# Antibody recognition of a bacterial DUF3883 protein

The target is a bacterial DUF3883 domain-containing protein: MQVAWAYEEALGAQVYDVSTPEKAQLAGLDQWPGFDLLSRRPSGDQRCIEVKGRRAVGDVELKDNEWAKSANLREQYWLYVVYDCASAYPRLLRVADPFATLLVRAKGGVVIAESSVFEAAEELNP

The starting antibody Fv, numbered sequentially along each chain, is: VH: QVQLQQWGAGLLKPSETLSLTCGVYGESLSNSILSWVRQPPGKRLEWIGEITFDGEINYHPSLKSRVTISLDMSKNQFSLNLTSVTAADTAVYFCARLVLGSTDPKMPWGQGTLVTVSS VL: DIQMTQSPSFVSASVGDRVTITCRASQGINSNLAWYQQKPGKAPKLVIYAADKLQSGVPSRFSGSGSGTEFTLTISSLQPEDFATYYCQHSFGYKSFGQGTKLEIK

This is the structural model for those sequences.
């Protein structure tokens, strides 16, 4: 969560920790939204961010409620994957609208292929 | 250690396009926010814009219509194009890389390139 | 656009002095502020980020404070290597520098 937060702030966003009902209420939300960070840019761009950390590169899992949120929020919902999360410089991958963009398989939730995360997040890869 | 080296033409005529490239050596561009900053002789620093490793771009509003920043991940390089230059664009141009981790950030800078626009 | 105004524009001080530089934003920018040090002919160097966080490798005599519209950089006991120009920079939406404060030896 720290690297995702710092990255959003470095890009000029105001970031709120909404990862618990208490934190969501402190951020001014009526109810807990079911994602980790709310990021707002002065431009009006708003991101509902779920943060998933992995110690090494591999598949990423979303719980049933998280996947449902991705489907409900669509382009406002972002999956931020932090690989090598125990290192000093974890790798951040930012995926917009994972419901529409990612290859998944069912497992009491969804499992997102590692290759799908890299492909969706690295769309500017020349 | 991470090193930034920059290159491009240092002498331009009015109306030409300024083009500079910055190469990043020693590390991949993952998690990077790559920026250009300039300083006219004897004047303040001016932030030009930035591009993230995954392609998000921000420009200073006063330059947005003339500036393009681009990234080539395969070469570990990013570039600055500034169109329709005038004498007011004469400055030392710096590239910089901000790397965010779970600890303190790192922010190495290029050596600077003086660009002079003739009158 | 967000205007960043530094004061004073110049400081004349002696080694060992305590120096405070102020930066004011024309609108609220939360804690989205950095301080840079620049010596003649050199690239700038990040000193403080997020208003009050000390960059790695910067001496502890440097500190930052403030939020919203008013921010300060303080050097608690000047050393010879601290004579430079200091810039604040907001990072609220885009980035822009203040006009700078030149810190000179008295």
């Amino acid at each position: 969560m720290q690297v995702a937060w710092a990255y959003e702030e470095a890009l000029g966003a105001q970031v709120y920790d909404v990862s618990t009902p208490e934190k969501a209420q402190l951020a001014g939300l009526d109810q807990w939204p079911g994602f980790d960070l709310l990021s707002r840019r002065p431009s009006g761009d708003q991101r509902c961010i779920e943060v998933k950390g992995r110690r090494a590169v591999g598949d990423v899992e979303l719980k049933d409620n998280e996947w449902a949120k991705s489907a409900n929020l669509r382009e406002q919902y972002w999956l931020y994957v932090v690989y090598d999360c125990a290192s000093a410089y974890p790798r951040l991958l930012r995926v917009a609208d994972p419901f529409a963009t990612l290859l998944v398989r069912a497992k009491g939730g969804v499992v997102i292929a590692e290759s799908s995360v890299f492909e969706a997040a690295e769309e500017l890869n020349p | 250690q991470v090193q930034l080296q920059q290159w491009g033409a240092g002498l331009l005529k009015p109306s030409e396009t300024l083009s500079l490239t910055c190469g990043v050596y020693g590390e991949s561009l993952s998690n990077s926010i790559l920026s250009w900053v300039r300083q006219p002789p004897g004047k303040r620093l001016e932030w030009i814009g930035e591009i993230t490793f995954d392609g998000e771009i921000n420009y200073h509003p006063s330059l947005k219509s003339r500036v393009t920043i681009s990234l080539d991940m395969s070469k570990n390089q990013f570039s600055l194009n500034l169109t329709s230059v005038t004498a007011a664009d004469t400055a030392v141009y710096f590239c910089a890389r901000l790397v965010l981790g779970s600890t303190d950030p790192k922010m190495p800078w290029g050596q600077g390139t003086l660009v002079t626009v003739s009158s | 656009d967000i205007q960043m105004t530094q004061s004073p524009s110049f400081v004349s001080a002696s080694v060992g002095d305590r120096v405070t530089i102020t930066c004011r934003a024309s609108q609220g920018i939360n804690s989205n502020l950095a301080w840079y040090q620049q010596k003649p002919g050199k690239a700038p160097k990040l000193v403080i980020y997020a208003a009050d966080k000390l960059q790695s490798g910067v001496p502890s005599r440097f500190s930052g404070s403030g939020s919203g519209t008013e921010f300060t950089l303080t050097i608690s006991s000047l050393q010879p290597e601290d004579f430079a120009t200091y810039y604040c920079q907001h990072s609220f939406g885009y980035k822009s520098f203040g006009q700078g404060t030149k810190l000179e030896i008295k």

All structures and effects described here are computed, and each verdict rests on a predicted interface rather than an experiment.

## Light CDR1 and the target strand around Leu92

The first design changes heavy proline 105 to isoleucine and light asparagine 32 to leucine, and predicted binding is improved. Light Asn32 only grazes target Glu9, Gly12 and Ala13, whereas leucine rests against Glu9 and Gly12, plausibly giving a closer nonpolar fit. Heavy position 105 makes no steady contact in either form, but neighbouring heavy Asp104 gains a hydrogen bond to target Tyr89. Either replacement could be responsible. Both enter the reference, the best design so far, from which each new design is made.

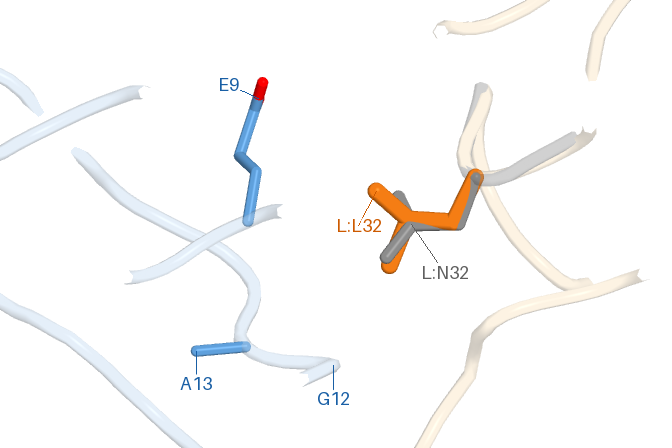
Light asparagine 32 to leucine beside target Glu9, Gly12 and Ala13, with the old side chain gray, the new one orange and the target blue. Throughout, dashed lines are the polar contacts of just the one model drawn; a bond that most other predictions lack is treated as absent in the text.

Changing heavy asparagine 31 to glutamine and heavy aspartate 54 to serine is predicted to destabilize the complex greatly. Heavy Asn31 hydrogen-bonds to the backbone of target Pro90 and Leu92; the longer glutamine keeps the Leu92 bond but loses Pro90. Serine reduces a salt bridge with target Arg94 to a hydrogen bond. Target Tyr7 gains a bond to the backbone of heavy Gln31 but loses its contacts with heavy Ser32, Thr52 and Phe53. Both reach and charge may matter here, and the reference stands.

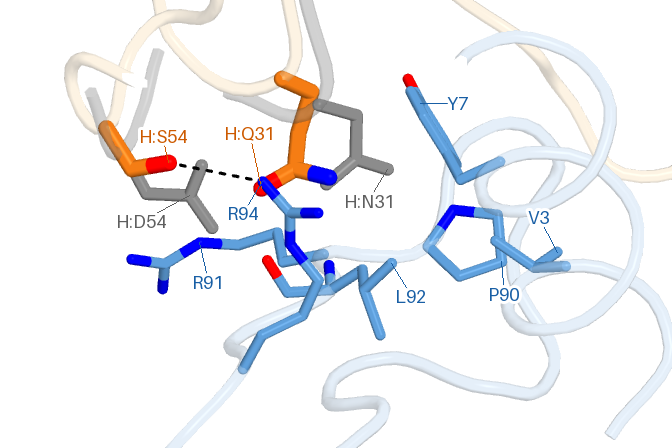
Heavy asparagine 31 to glutamine and aspartate 54 to serine, with target Tyr7, Pro90, Leu92 and Arg94.

## The heavy loops at target Tyr7, Tyr89 and Arg94

The next design changes heavy phenylalanine 53 to tyrosine, serine 102 to isoleucine and aspartate 104 to glycine, and returns light leucine 32 to asparagine. It is a poorer predicted binder. Lacking a hydroxyl, heavy Ile102 loses serine's side-chain bonds to the backbone of target Ser87 and Ala88, although the main-chain bond to Ala88 survives. Heavy Gly104 gives up the bond to target Tyr89, heavy Tyr53 only brushes target Tyr7, and the light leucine's packing disappears. The cost cannot be assigned to any one loss.

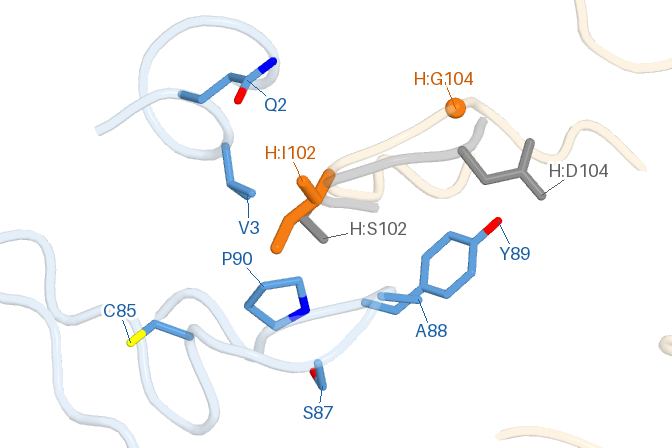
Heavy serine 102 to isoleucine and aspartate 104 to glycine near target Ser87, Ala88, Tyr89 and Pro90.

Heavy aspartate 54 to glutamate, paired with heavy lysine 106 to methionine, is predicted to be strongly deleterious. Glutamate keeps the salt bridge to target Arg94 and also bonds to its backbone, while methionine lies against target Tyr89 as lysine does. The losses appear elsewhere: heavy Phe53 leaves target Tyr7, and heavy Asp104 no longer bonds to Tyr89. The longer acid may displace its loop, so preserving a charge need not preserve the fit.

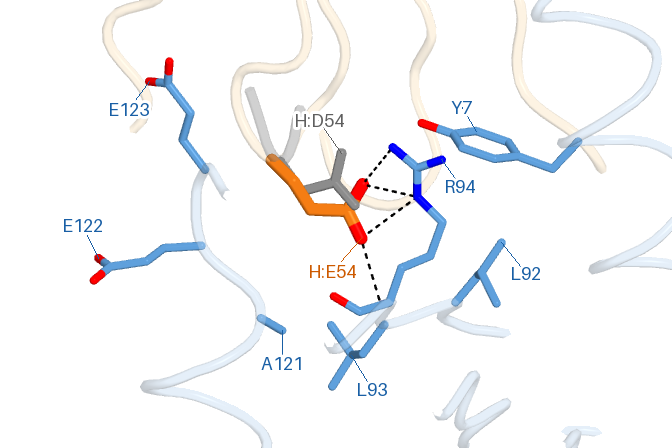
Heavy aspartate 54 to glutamate, with target Tyr7, Arg94 and Glu122.

With heavy phenylalanine 53 to tyrosine, heavy leucine 100 to lysine, light phenylalanine 92 to tryptophan and light lysine 95 to tyrosine, predicted binding is sharply reduced. The antibody cannot be placed reliably, so only the old contacts offer clues. Heavy Leu100 lies on target Ala6 and Tyr7, where burying a charge would probably be costly. The other replacements put at risk the contacts with target Tyr7, Pro42 and the Ala10 backbone.

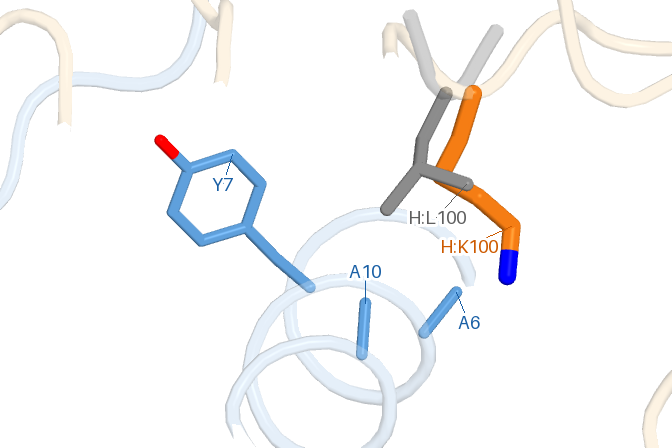
Heavy leucine 100 to lysine, laid onto the reference pose beside target Ala6, Tyr7 and Ala10.

Heavy leucine 100 to isoleucine together with heavy aspartate 104 to phenylalanine is predicted to be neutral. Isoleucine stays on target Ala6 and Tyr7 and also reaches Val3, while phenylalanine exchanges a hydrogen bond for packing against target Ala88 and Tyr89. Heavy Glu27 and Lys106 now bond to Tyr89, but heavy Ser32 loses its bond to Tyr7 and heavy Ser102 its side-chain bond to Ala88. Gains and losses appear to cancel, and the reference is retained.

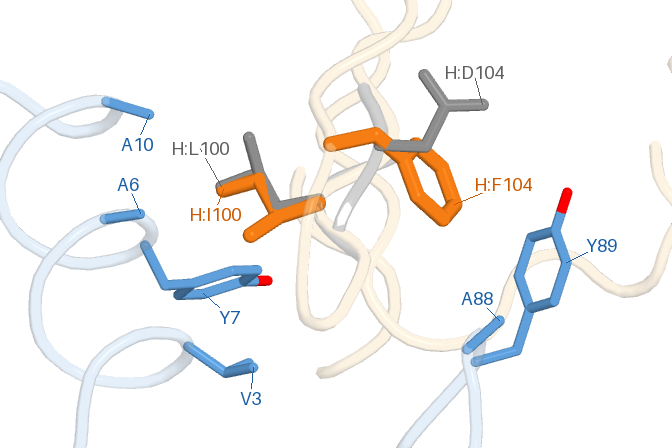
Heavy leucine 100 to isoleucine and aspartate 104 to phenylalanine, with target Val3, Ala6, Tyr7, Ala88 and Tyr89.

## The target helix, arginines and exposed backbone

Another design combines heavy glutamate 50 to isoleucine, heavy leucine 100 to tyrosine, light leucine 32 to arginine and light glycine 93 to threonine. It is a much poorer predicted binder, with no dependable model of the complex. Tyrosine may be too large for the space beside target Ala6 and Tyr7. Light Leu32 and Gly93 both meet target Gly12 in the reference, the glycine through a main-chain hydrogen bond, and a long or branched replacement could hinder that close approach.

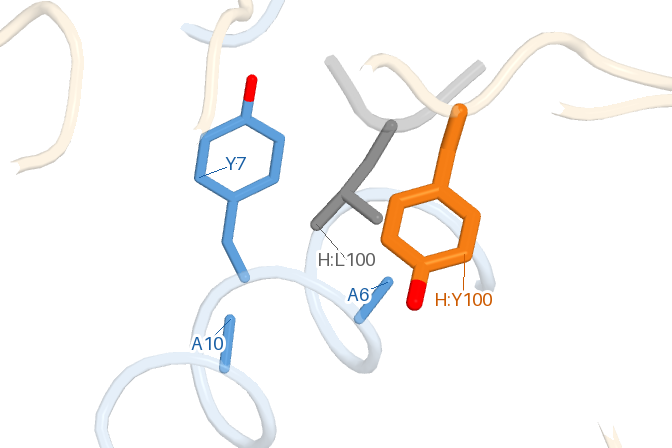
Heavy leucine 100 to tyrosine beside target Ala6, Tyr7 and Ala10.

Pairing heavy glutamate 56 to tryptophan with heavy leucine 100 to tyrosine is predicted to destabilize the complex severely. The new arrangement is uncertain, but in the reference heavy Glu56 forms salt bridges with target Arg41, Arg47 and Arg94, which an uncharged indole cannot reproduce. That loss is a likely cost, though it cannot be separated from the effect of the tyrosine.

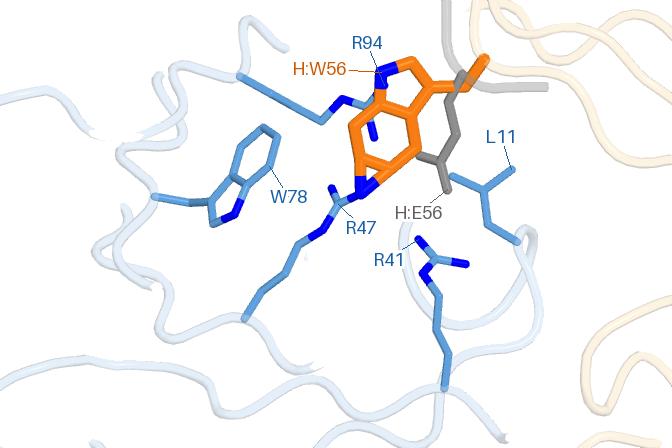
Heavy glutamate 56 to tryptophan among target Arg41, Arg47, Trp78 and Arg94.

When heavy asparagine 31 is changed to tyrosine and light lysine 95 to leucine, predicted binding is greatly reduced. Both original side chains hydrogen-bond to the target backbone, the asparagine at Pro90 and Leu92 and the lysine at Ala10. Leucine has no side-chain donor, and tyrosine carries its polar group much farther out than asparagine. Both anchors are probably lost, although no trustworthy structure shows this.

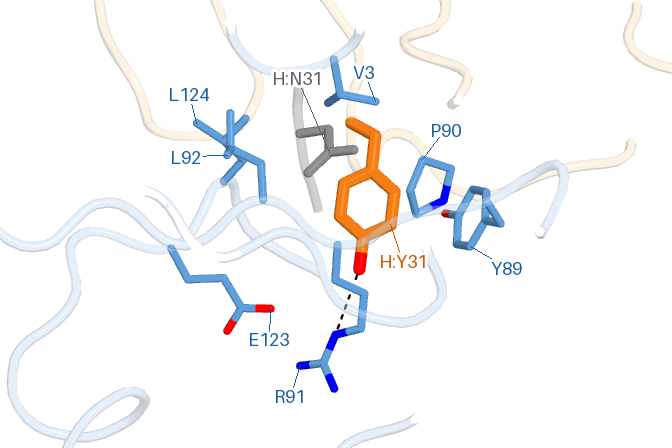
Heavy asparagine 31 to tyrosine near target Pro90, Arg91 and Leu92.

Heavy serine 32 to arginine with light phenylalanine 92 to isoleucine is predicted to be highly deleterious, and the binding geometry is unresolved. In the reference, heavy Ser32 bonds to target Tyr7 through its backbone, and light Phe92 leans on target Pro42. Arginine might crowd the former site, while isoleucine lacks the flat aromatic face that often suits a proline ring.

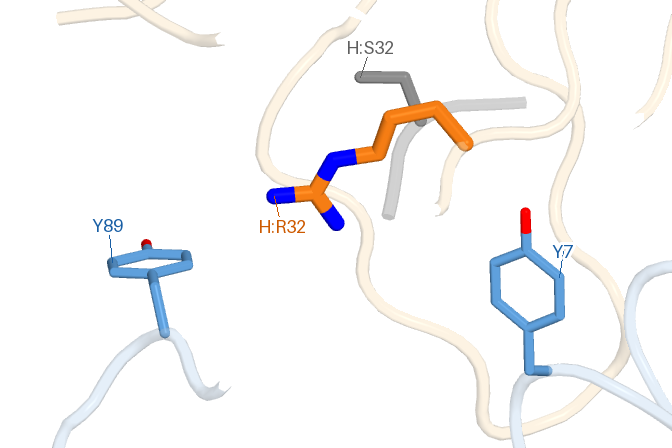
Heavy serine 32 to arginine, laid onto the reference pose with target Tyr7 and Tyr89.

## The target loops at Ala88 and Gly12

A design changing heavy glutamate 50 to leucine, glycine 101 to isoleucine, threonine 103 to phenylalanine and aspartate 104 to tyrosine is a far poorer predicted binder. Heavy Leu50 gains packing with target Leu11, heavy Ile101 with target Ala88 and Tyr89, and heavy Glu27 bonds to Tyr89. However, neither new aromatic ring finds a steady partner, heavy Val99 and position 104 lose Tyr89, and heavy Ser102 loses its bonds to Ala88. The added bulk may reshape the loop at a cost that the new packing does not repay.

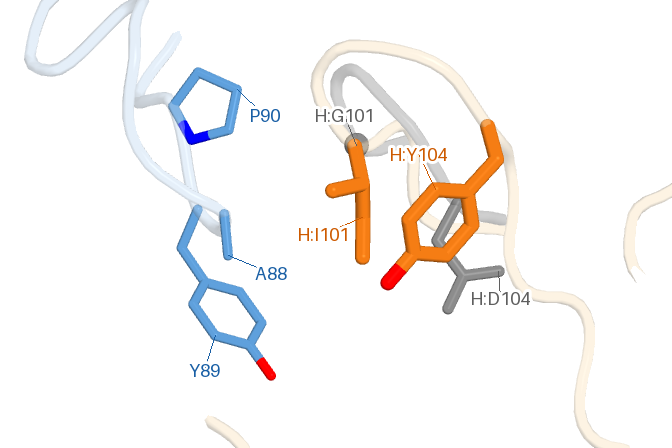
Heavy glycine 101 to isoleucine and aspartate 104 to tyrosine beside target Ala88, Tyr89 and Pro90.

Changing heavy serine 30 to alanine and light glycine 93 to aspartate reduces predicted binding. Alanine gives up only a faint contact with target Arg91, while aspartate retains the main-chain bond to target Gly12 and adds contact with Pro42. These contacts do not explain the decline.

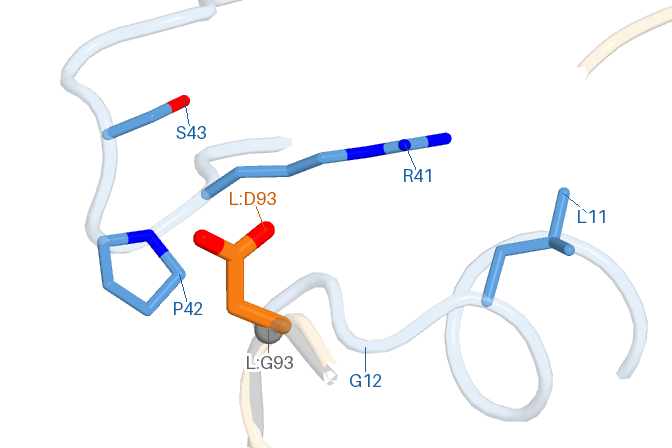
Light glycine 93 to aspartate near target Gly12, Arg41 and Pro42.

Heavy isoleucine 33 to glutamate, combined with light glycine 93 to glutamate, is predicted to be strongly destabilizing. No reliable complex emerges. Heavy Ile33 covers target Tyr7 and Leu11 in the reference, and a carboxylate there would probably shed water with little compensation. Light position 93 may also depend on the small size or backbone freedom of glycine.

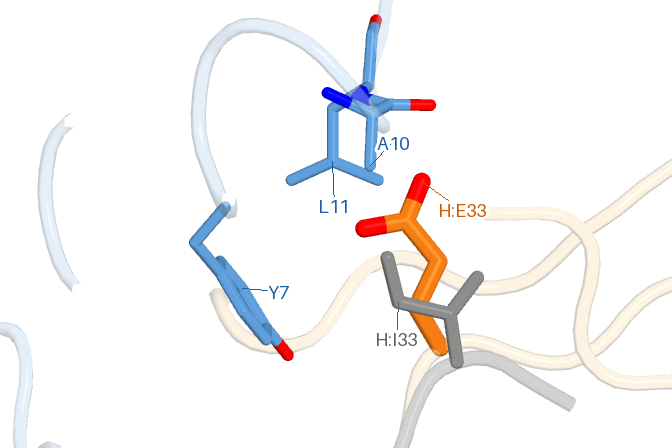
Heavy isoleucine 33 to glutamate, laid onto the reference pose beside target Tyr7, Ala10 and Leu11.

## The flanks of the target helix

Heavy phenylalanine 53 to tyrosine with light serine 91 to tyrosine is predicted to be beneficial. Heavy Tyr53 keeps its ring against target Tyr7 and adds a hydrogen bond to the backbone of target Leu92. Light Tyr91 settles on target Glu9 and Ala10, where serine scarcely reaches the surface. Heavy Tyr53 also occurs in earlier, poorer designs, so its value may depend on its surroundings, or light Tyr91 may supply the gain. Both replacements join the reference.

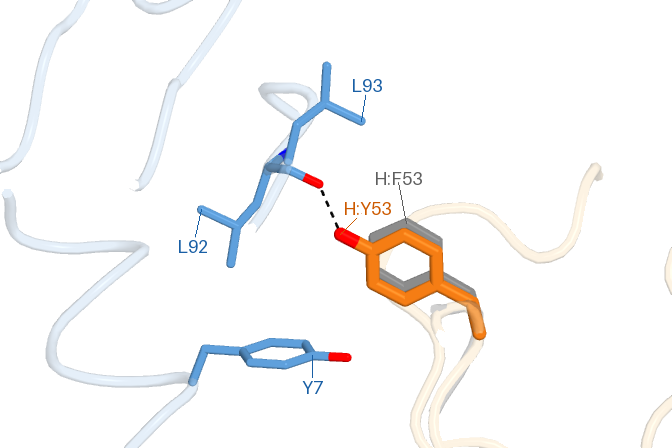
Heavy phenylalanine 53 to tyrosine, with target Tyr7, Leu92 and Leu93.

Changing heavy leucine 100 to valine, serine 102 to histidine and aspartate 104 to isoleucine, along with light phenylalanine 92 to tyrosine, is predicted to stabilize the complex. Heavy His102 gives up serine's bonds to target Ala88 but keeps Ser87 and Pro90, adds bonds to Gln2 and the Cys85 backbone, and packs against Gln2 and Val3. Its polar ring seems able to bridge the target's loop and helix. Heavy Val100 and light Tyr92 preserve their predecessors' packing, heavy Ile33 meets target Ala10, and light Asn30 regains a bond to target Gln14 lost in the preceding design. Heavy Val99, Lys106 and position 104 all release target Tyr89. Histidine shows the largest gain in contacts, but its effect is not isolated, and the whole set is kept.

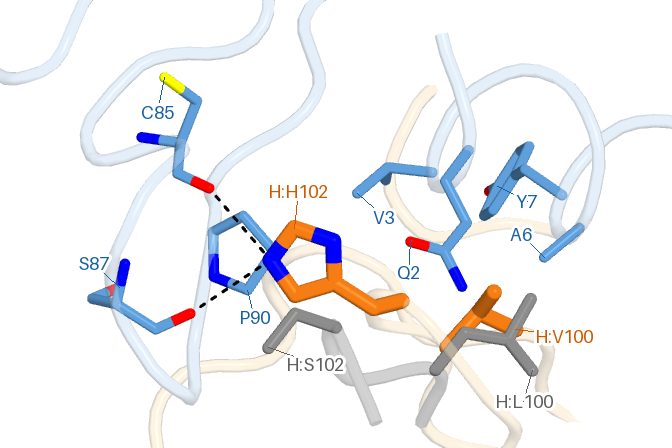
Heavy serine 102 to histidine and leucine 100 to valine, with target Gln2, Val3, Tyr7, Cys85, Ser87 and Pro90.

## The interface as a whole

This last design is the best overall, a far better predicted binder than the start, with a confidently modelled interface: VH: QVQLQQWGAGLLKPSETLSLTCGVYGESLSNSILSWVRQPPGKRLEWIGEITYDGEINYHPSLKSRVTISLDMSKNQFSLNLTSVTAADTAVYFCARLVVGHTIIKMPWGQGTLVTVSS VL: DIQMTQSPSFVSASVGDRVTITCRASQGINSLLAWYQQKPGKAPKLVIYAADKLQSGVPSRFSGSGSGTEFTLTISSLQPEDFATYYCQHYYGYKSFGQGTKLEIK

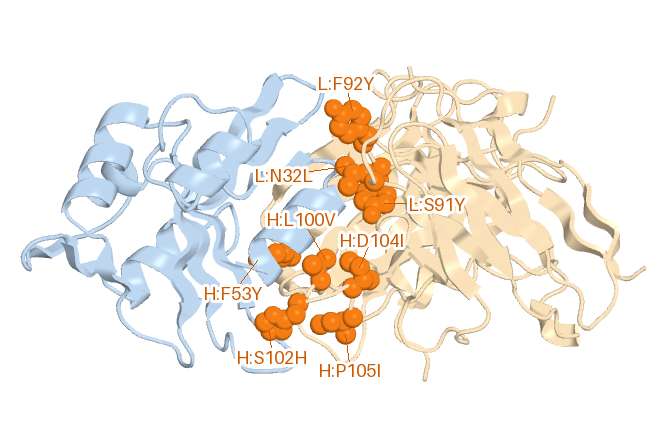
The final complex, with the target pale blue, the antibody pale orange and side chains that differ from the start as orange spheres.

Because replacements always come in groups, preferences at single positions are inferences. Along the target helix, the predictions favor hydrophobic cover: heavy Ile33, a branched aliphatic residue at heavy 100, the rings of heavy Tyr53 and light Tyr91, and light Leu32. They also favor acids facing the target arginines, with the short aspartate at heavy 54 and glutamate at heavy 56.

Exposed target backbone appears best served by heavy Asn31, light Lys95, light Gly93 and a hydrogen-bonding side chain such as histidine at heavy 102. Phenylalanine or tyrosine at light 92 suits target Pro42. Heavy Ile105 rests on target Tyr89 in the final model, and the bond to that residue from heavy 104 seems dispensable.

The predictions disfavor charge at heavy 33 or 100, a large ring at heavy 100, longer side chains at heavy 31 or 32, and removal of the acids at heavy 54 and 56 or the glycines at heavy 101 and light 93.